The surface this binder covers belongs to a winged helix-turn-helix domain-containing protein from Propionibacteriaceae. It has an aromatic centre, ringed by arginines and flanked by loops. All structures and outcomes described here are computed predictions, untested by experiment.

Target sequence: MTSMPTWEEFMVPALRLLADGDIHRGNTVAAPVADALAITPEQREKLLPSGQPRFANRANWALSYLYRAGAVERPTRAHYRITDVGRQLLASHPAGLTEHDLRAVPGYVIPSNREC

Starting binder, a 94-residue minibinder: NIKKKLLKMLKKLYKKIVKEFTKGLERAKEKGIDTSEFEEDIKDIEMQIRYFKEMLIQMEKHPEAFTQDDLEHVLEMMKNTLKNLEAMLKMIEQ

Predicted starting complex, target first:
Amino acid sequence: MTSMPTWEEFMVPALRLLADGDIHRGNTVAAPVADALAITPEQREKLLPSGQPRFANRANWALSYLYRAGAVERPTRAHYRITDVGRQLLASHPAGLTEHDLRAVPGYVIPSNREC
Amino acid sequence: NIKKKLLKMLKKLYKKIVKEFTKGLERAKEKGIDTSEFEEDIKDIEMQIRYFKEMLIQMEKHPEAFTQDDLEHVLEMMKNTLKNLEAMLKMIEQ
Repeated sequence: MTSMPTWEEFMVPALRLLADGDIHRGNTVAAPVADALAITPEQREKLLPSGQPRFANRANWALSYLYRAGAVERPTRAHYRITDVGRQLLASHPAGLTEHDLRAVPGYVIPSNREC
Repeated sequence: NIKKKLLKMLKKLYKKIVKEFTKGLERAKEKGIDTSEFEEDIKDIEMQIRYFKEMLIQMEKHPEAFTQDDLEHVLEMMKNTLKNLEAMLKMIEQ
């Protein structure tokens, strides 16, 4: 498979990494998650047009969505810790999470201008 | 106050991102440029725009739920998206 896992595919491995209950600095998440996803050295070397590593950017976006859903919390700037919501998501979706799954979480705020 | 100022900056930057994304892709199409090698970048930026729109809506409706640090974090995320977007558009047209 030549394409890298999607940002959604980064979510469950990120939750597993944080399942120890410790506080993790956000920029330390990408490499262990990439290991868990079996991301190859060639894929890790892929850059965004700006020169940033693509896999790291996807890990950061996975964390951002998990935070929005209440699955992780930010005790201090740029630091993350798993919540009870995150543990429940991991238990109910061990094979993977999608953006759709996050919208079903109690407390995920539905945009006020949602199409009806 | 500082949070109102930040929210105004976020709204302005969001509009800039959407405008540059939409117009940049329109220009590529008009010039007949094949953008298939940027498909992953385009999908990621679409997701990022969706995230920002939802965050701005919530920050407007529930400002008390967001700290100054929350707004500053989204600002840095938007600056990063804009940087990536502008770099992508430059590569598409060169």

The binder lays its second and third helices across the target's Trp61 and Tyr65, reaching from the Pro49 loop to Arg74. Each step alters the incumbent, the best design so far, and is compared with it.

## Step 1: positions 61 and 72

With alanine in place of the binder's Lys61 and serine in place of Glu72, predicted affinity is about the same. Position 61 has no steady contact either way. Serine gives up a salt bridge to the target's Arg77, which therefore seems dispensable. The starting design remains the incumbent.

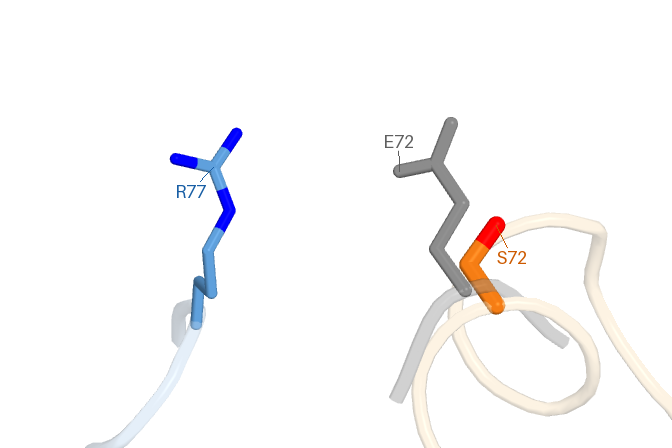
Serine in place of Glu72 beside the target's Arg77, with the old side chain gray, the new one orange and target residues blue. Throughout, dashed lines are the polar contacts of just the one model drawn; some don't hold up in repeat predictions, and the text doesn't count them.

## Step 2: positions 53 and 73

According to the structural model, glutamine in place of Lys53 and tryptophan in place of His73 leave binding essentially unaffected. Position 53 stays out of contact. The larger ring at 73 keeps the target's Arg74 and also reaches Arg77 and Ala78, to no evident benefit. Neither substitution is kept.

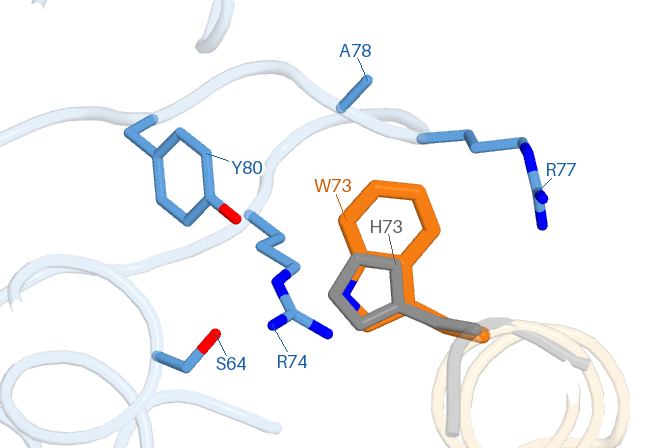
Tryptophan in place of His73, with the target's Arg74, Arg77 and Ala78.

## Step 3: positions 54 and 55

Phenylalanine in place of Glu54, with tryptophan in place of Met55, is predicted to be neutral. Both rings rest against the target's Tyr108, but position 54 surrenders its salt bridge to Arg103 and hydrogen bond to Tyr108. New packing may simply offset lost polar bonds. The incumbent stands.

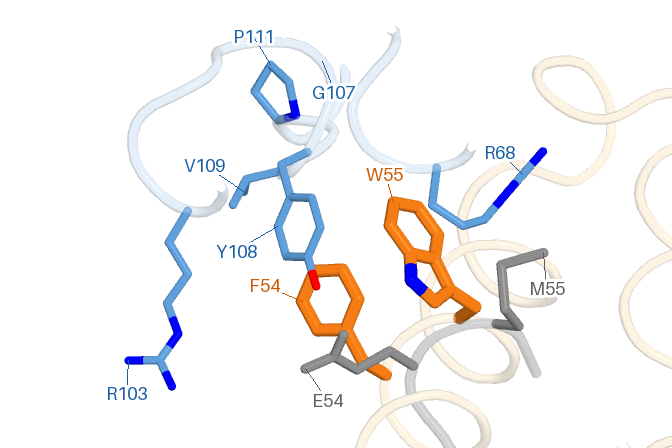
Phenylalanine and tryptophan in place of Glu54 and Met55, near the target's Arg68, Arg103 and Tyr108.

## Step 4: positions 48 and 87

Phenylalanine in place of Gln48 and leucine in place of Ala87 give a computed affinity much like the incumbent's. Position 48 still lies against the target's Trp61, and 87 against Pro49 and Ser50. Greater hydrophobic bulk finds no new partners, and is not retained.

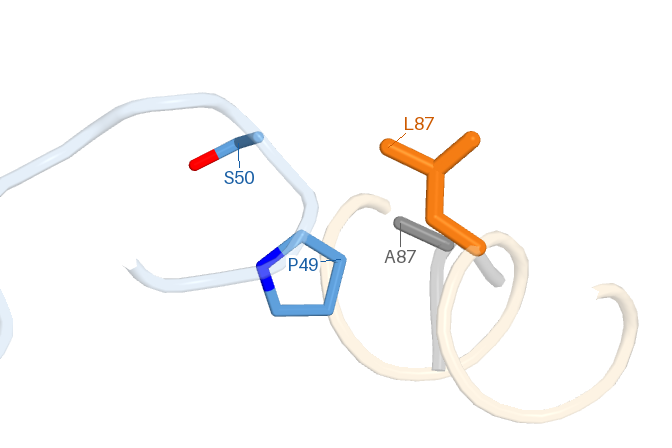
Leucine in place of Ala87, beside the target's Pro49 and Ser50.

## Step 5: positions 40 and 57

In the model, aspartate in place of Glu40 and valine in place of Ile57 make little difference to binding. The shorter acid only grazes the target's Arg58, where glutamate forms a salt bridge, and position 57 makes no lasting contact. The incumbent is unchanged.

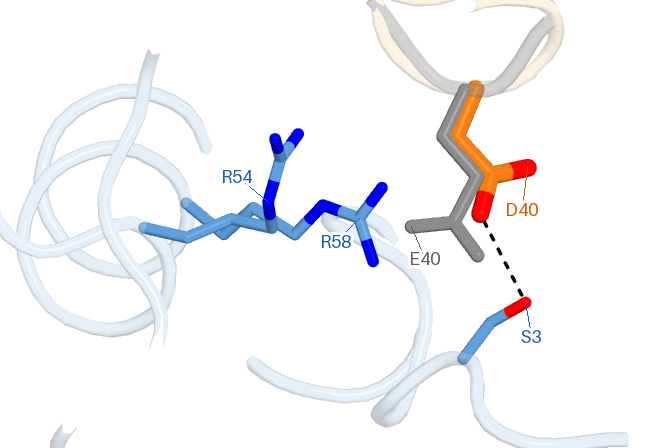
Aspartate in place of Glu40, with the target's Ser3, Arg54 and Arg58.

## Step 6: positions 51 and 57

Methionine in place of Tyr51, again with valine in place of Ile57, is predicted to give a worse binder. The valine accompanied a neutral result in step 5, so suspicion falls on methionine. It touches the same target residues as tyrosine (Trp61, Ser64, Tyr65 and Arg68), so the partners alone explain nothing. Plausibly a flexible chain fits among them less well than a flat, rigid ring. Tyrosine stays.

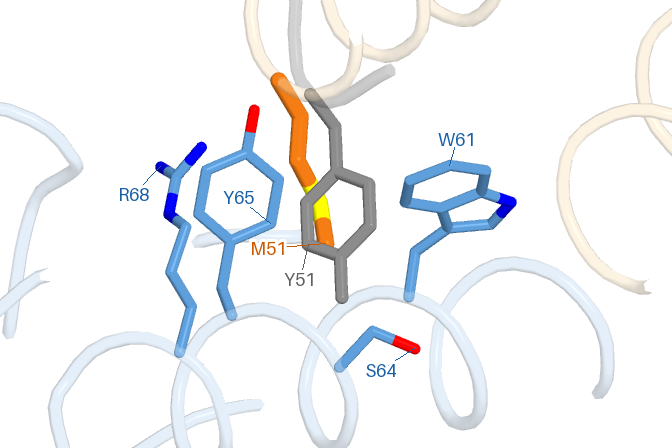
Methionine in place of Tyr51, among the target's Trp61, Ser64, Tyr65 and Arg68.

## Step 7: positions 61 and 67

With leucine in place of the binder's Lys61 and serine in place of Thr67, expected affinity is about level. Neither position engages the target steadily, before or after. The binder's Tyr51 gains a backbone hydrogen bond with the target's Tyr65, but the variant is not adopted.

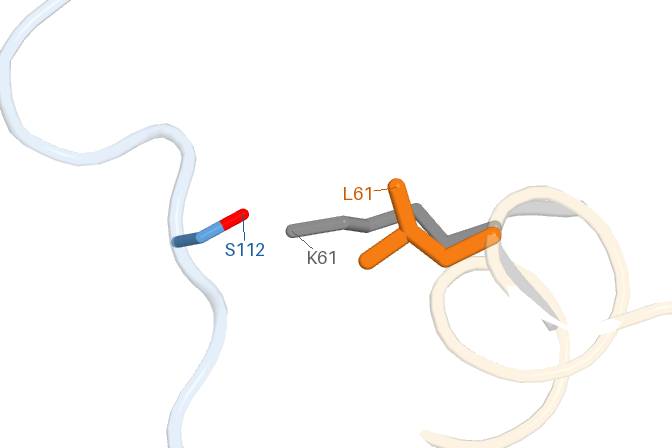
Leucine in place of Lys61, with the target's Ser112.

## Step 8: positions 58 and 73

The model finds binding about the same with glutamate in place of Gln58 and aspartate in place of His73. Glutamate adds the target's Ile110 to an existing contact with Val109. Aspartate pairs with the target's Arg74 and Arg77, while the binder's Asp69 loses both, so the bridges seem merely to change hands. Nothing carries forward.

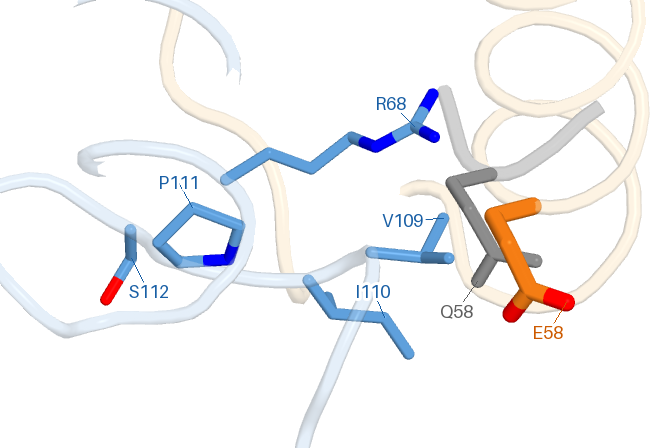
Glutamate in place of Gln58, near the target's Val109 and Ile110.

## Step 9: positions 83 and 91

Arginine in place of Lys83, with tryptophan in place of Met91, is likely neutral by the prediction. Arginine meets the target's Ser50 as lysine does. Tryptophan loses methionine's contact with Pro49, apparently at little cost. The incumbent holds.

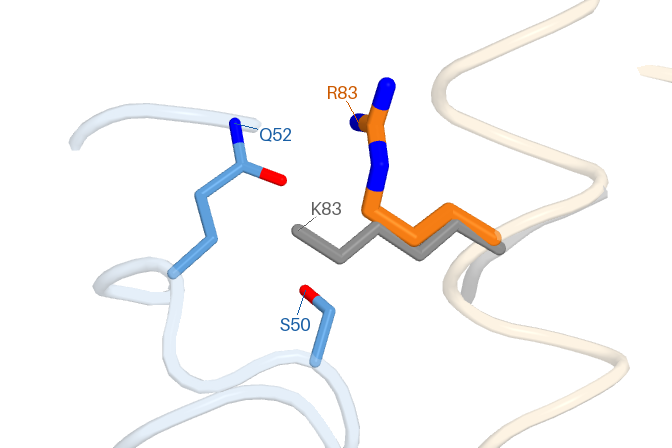
Arginine in place of Lys83, beside the target's Ser50 and Gln52.

## Step 10: positions 52 and 91

With asparagine in place of Phe52 and proline in place of Met91, computed affinity is comparable. Asparagine scarcely reaches the target's Trp61, and the binder's positions 41, 88 and 91 all release Pro49. The contacts do not explain why these losses are tolerated. Both substitutions are set aside.

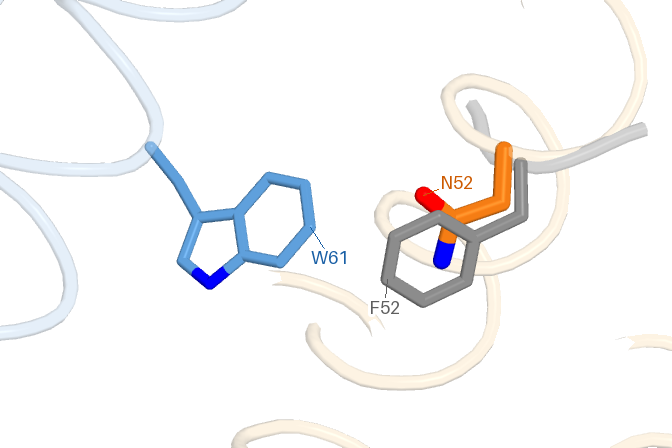
Asparagine in place of Phe52, next to the target's Trp61.

## Step 11: positions 40 and 57

According to the model, methionine in place of Glu40 and glutamate in place of Ile57 leave binding much as it is. Uncharged methionine cannot bridge to the target's Arg58, and position 57 remains out of contact. As in step 5, that bridge looks optional. The incumbent stays.

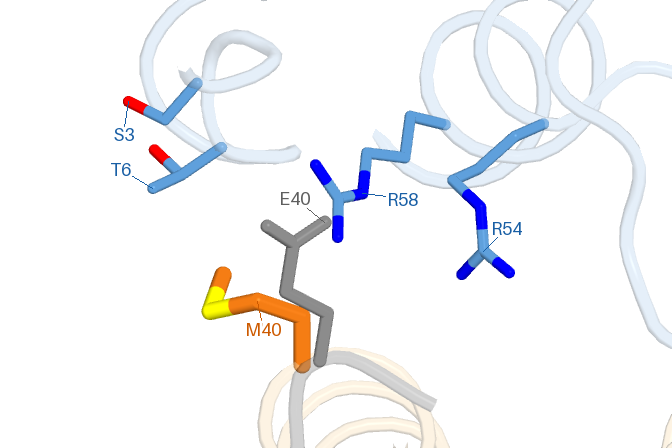
Methionine in place of Glu40, with the target's Arg54 and Arg58.

## Step 12: positions 30 and 53

Arginine in place of Glu30, with alanine in place of Lys53, amounts to a predicted neutral change. Neither position has a steady target partner in either design, which may be why even a charge reversal passes unnoticed. Neither is kept.

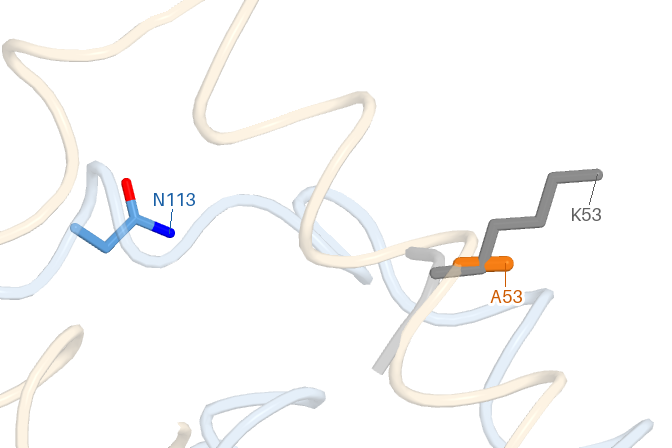
Alanine in place of Lys53, with the target's Asn113.

## Step 13: positions 55 and 84

With glutamate in place of Met55 and threonine in place of Asn84, predicted affinity is higher. Glutamate preserves methionine's packing against the target's Arg68 and adds a salt bridge to it. Threonine drops asparagine's hydrogen bond to the target's Gln52, keeps the one to Ser50 and gains contact with Pro49; its hydroxyl and methyl groups suit a loop that is part polar, part nonpolar. The binder's Tyr51 also gains a backbone hydrogen bond with Arg68. Either substitution could be responsible, and both enter the new incumbent.

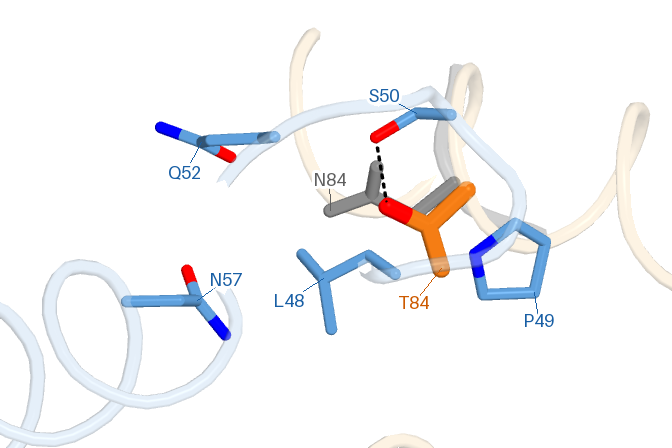
Threonine in place of Asn84, beside the target's Pro49, Ser50 and Gln52.

## Step 14: positions 40 and 54

Modelled binding is largely unaffected by aspartate in place of both Glu40 and Glu54. Position 40 again lets go of its bridge to the target's Arg58. The binder's Glu54 now bridges the target's Arg68 and Arg103; aspartate keeps only the latter but hydrogen-bonds to Tyr108, perhaps an even exchange. The glutamates remain.

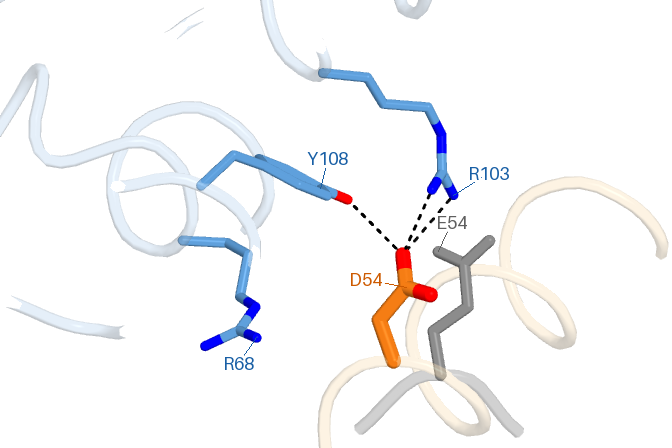
Aspartate in place of Glu54, with the target's Arg68, Arg103 and Tyr108.

## Step 15: positions 55 and 58

Methionine back in place of Glu55, with glutamate in place of Gln58, is expected to bind about equally well. Methionine loses the bridge to the target's Arg68 but touches both Arg68 and Pro111, while position 58 stays against Val109. This hints that Thr84 matters more in step 13, though the accompanying substitution prevents a clean test. The incumbent keeps Glu55 and Gln58.

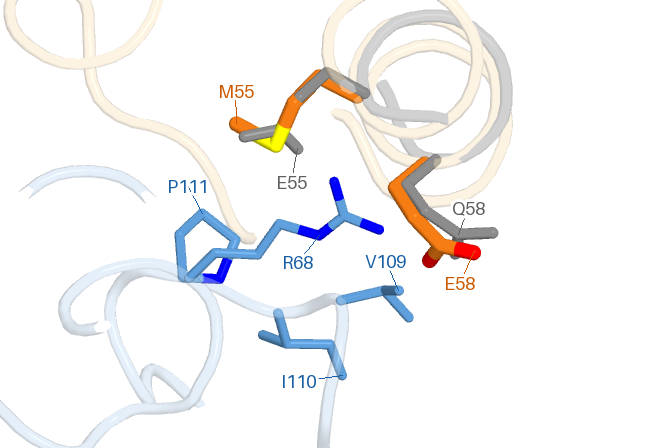
Methionine and glutamate in place of Glu55 and Gln58, near the target's Arg68, Val109 and Pro111.

## Step 16: positions 47 and 51

With arginine in place of Met47 and phenylalanine in place of Tyr51, computed affinity rises. Arginine leaves the target's Trp61 but still lies along Trp7 and Tyr65, and adds a hydrogen bond to Tyr65. Its long stem and polar tip can serve both purposes. Phenylalanine loses Ser64 yet retains the target's Trp61, Tyr65 and Arg68, including the backbone hydrogen bond, so tyrosine's hydroxyl appears unnecessary. The gain comes despite lost salt bridges from the binder's Asp44 and Arg50 to the target's Arg58 and Glu99, respectively. Credit cannot be divided, and the pair joins the incumbent.

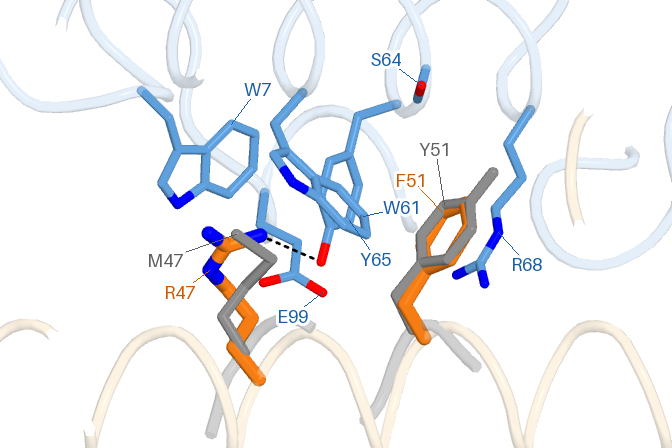
Arginine and phenylalanine in place of Met47 and Tyr51, among the target's Trp7, Trp61, Tyr65 and Arg68.

## Step 17: positions 51 and 58

According to the model, glutamine in place of Phe51 and valine in place of Gln58 decrease binding. Valine maintains contact with the target's Val109. Glutamine finds hydrogen bonds to the target's Arg103 and Tyr108, but loses Trp61 and the backbone bond with Arg68. The binder's Arg47 also stops packing against Tyr65, and its Glu54 parts from Arg68. Together with step 6, this suggests that position 51 needs a ring, although valine may contribute. The variant is discarded.

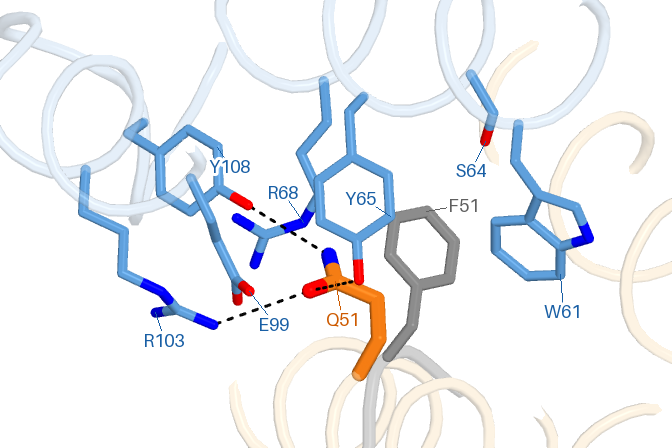
Glutamine in place of Phe51, with the target's Trp61, Tyr65, Arg68, Arg103 and Tyr108.

## Step 18: positions 38 and 47

Leucine in place of Phe38, with asparagine in place of Arg47, makes a predicted weaker binder. Position 38 loses only a glancing contact with the target's Pro49. Asparagine, much shorter than arginine, hardly reaches the target's Trp7 and Tyr65 and lacks the hydrogen bond. Lost reach is the likelier cause, though it is not isolated. The incumbent stands.

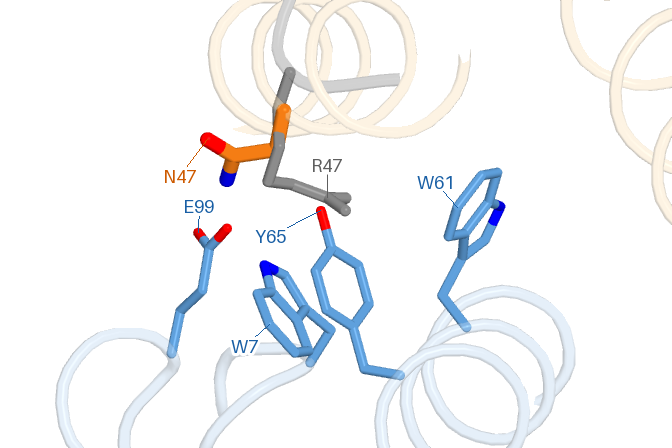
Asparagine in place of Arg47, near the target's Trp7, Trp61 and Tyr65.

## Step 19: positions 66 and 69

With histidine in place of Phe66 and glutamate in place of Asp69, expected affinity is about the same. Histidine gives up contact with the target's Pro111, and either acid at 69 bridges to Arg74. Neither substitution is retained.

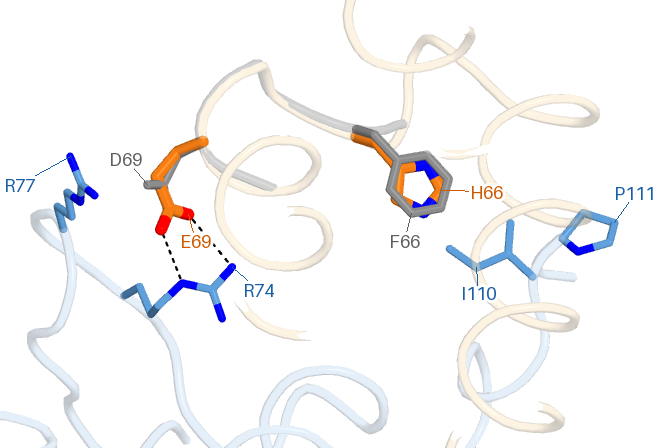
Histidine and glutamate in place of Phe66 and Asp69, near the target's Arg74 and Pro111.

## What the surface asks of a binder

The best design comes from step 16 and carries Arg47, Phe51, Glu55 and Thr84. It is predicted to bind far better than the start, with a confidently modelled interface.

Final sequence: NIKKKLLKMLKKLYKKIVKEFTKGLERAKEKGIDTSEFEEDIKDIERQIRFFKEELIQMEKHPEAFTQDDLEHVLEMMKNTLKTLEAMLKMIEQ

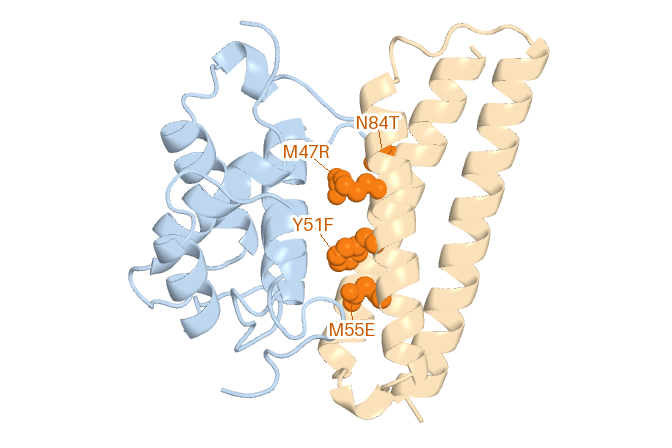
The final complex, with the target pale blue, the binder pale orange and side chains that differ from the start as orange spheres.

The predictions favor an aromatic ring at binder position 51, set among the target's Trp61, Tyr65 and Arg68, and a long side chain at 47 that reaches Trp7 and Tyr65. Phenylalanine and arginine are the best pairing tried. They also favor threonine at 84, against the target's Pro49 and Ser50, in combination with glutamate at 55, although methionine remains workable there.

Around this centre, the binder's acids complement the target's arginines, but individual salt bridges seem expendable, and added bulk at binder positions 48, 73, 87 and 91 brings no predicted gain. The substitutions to avoid, on this computed evidence, are those that replace the ring at 51 with a flexible or polar chain, or shorten the reach of 47.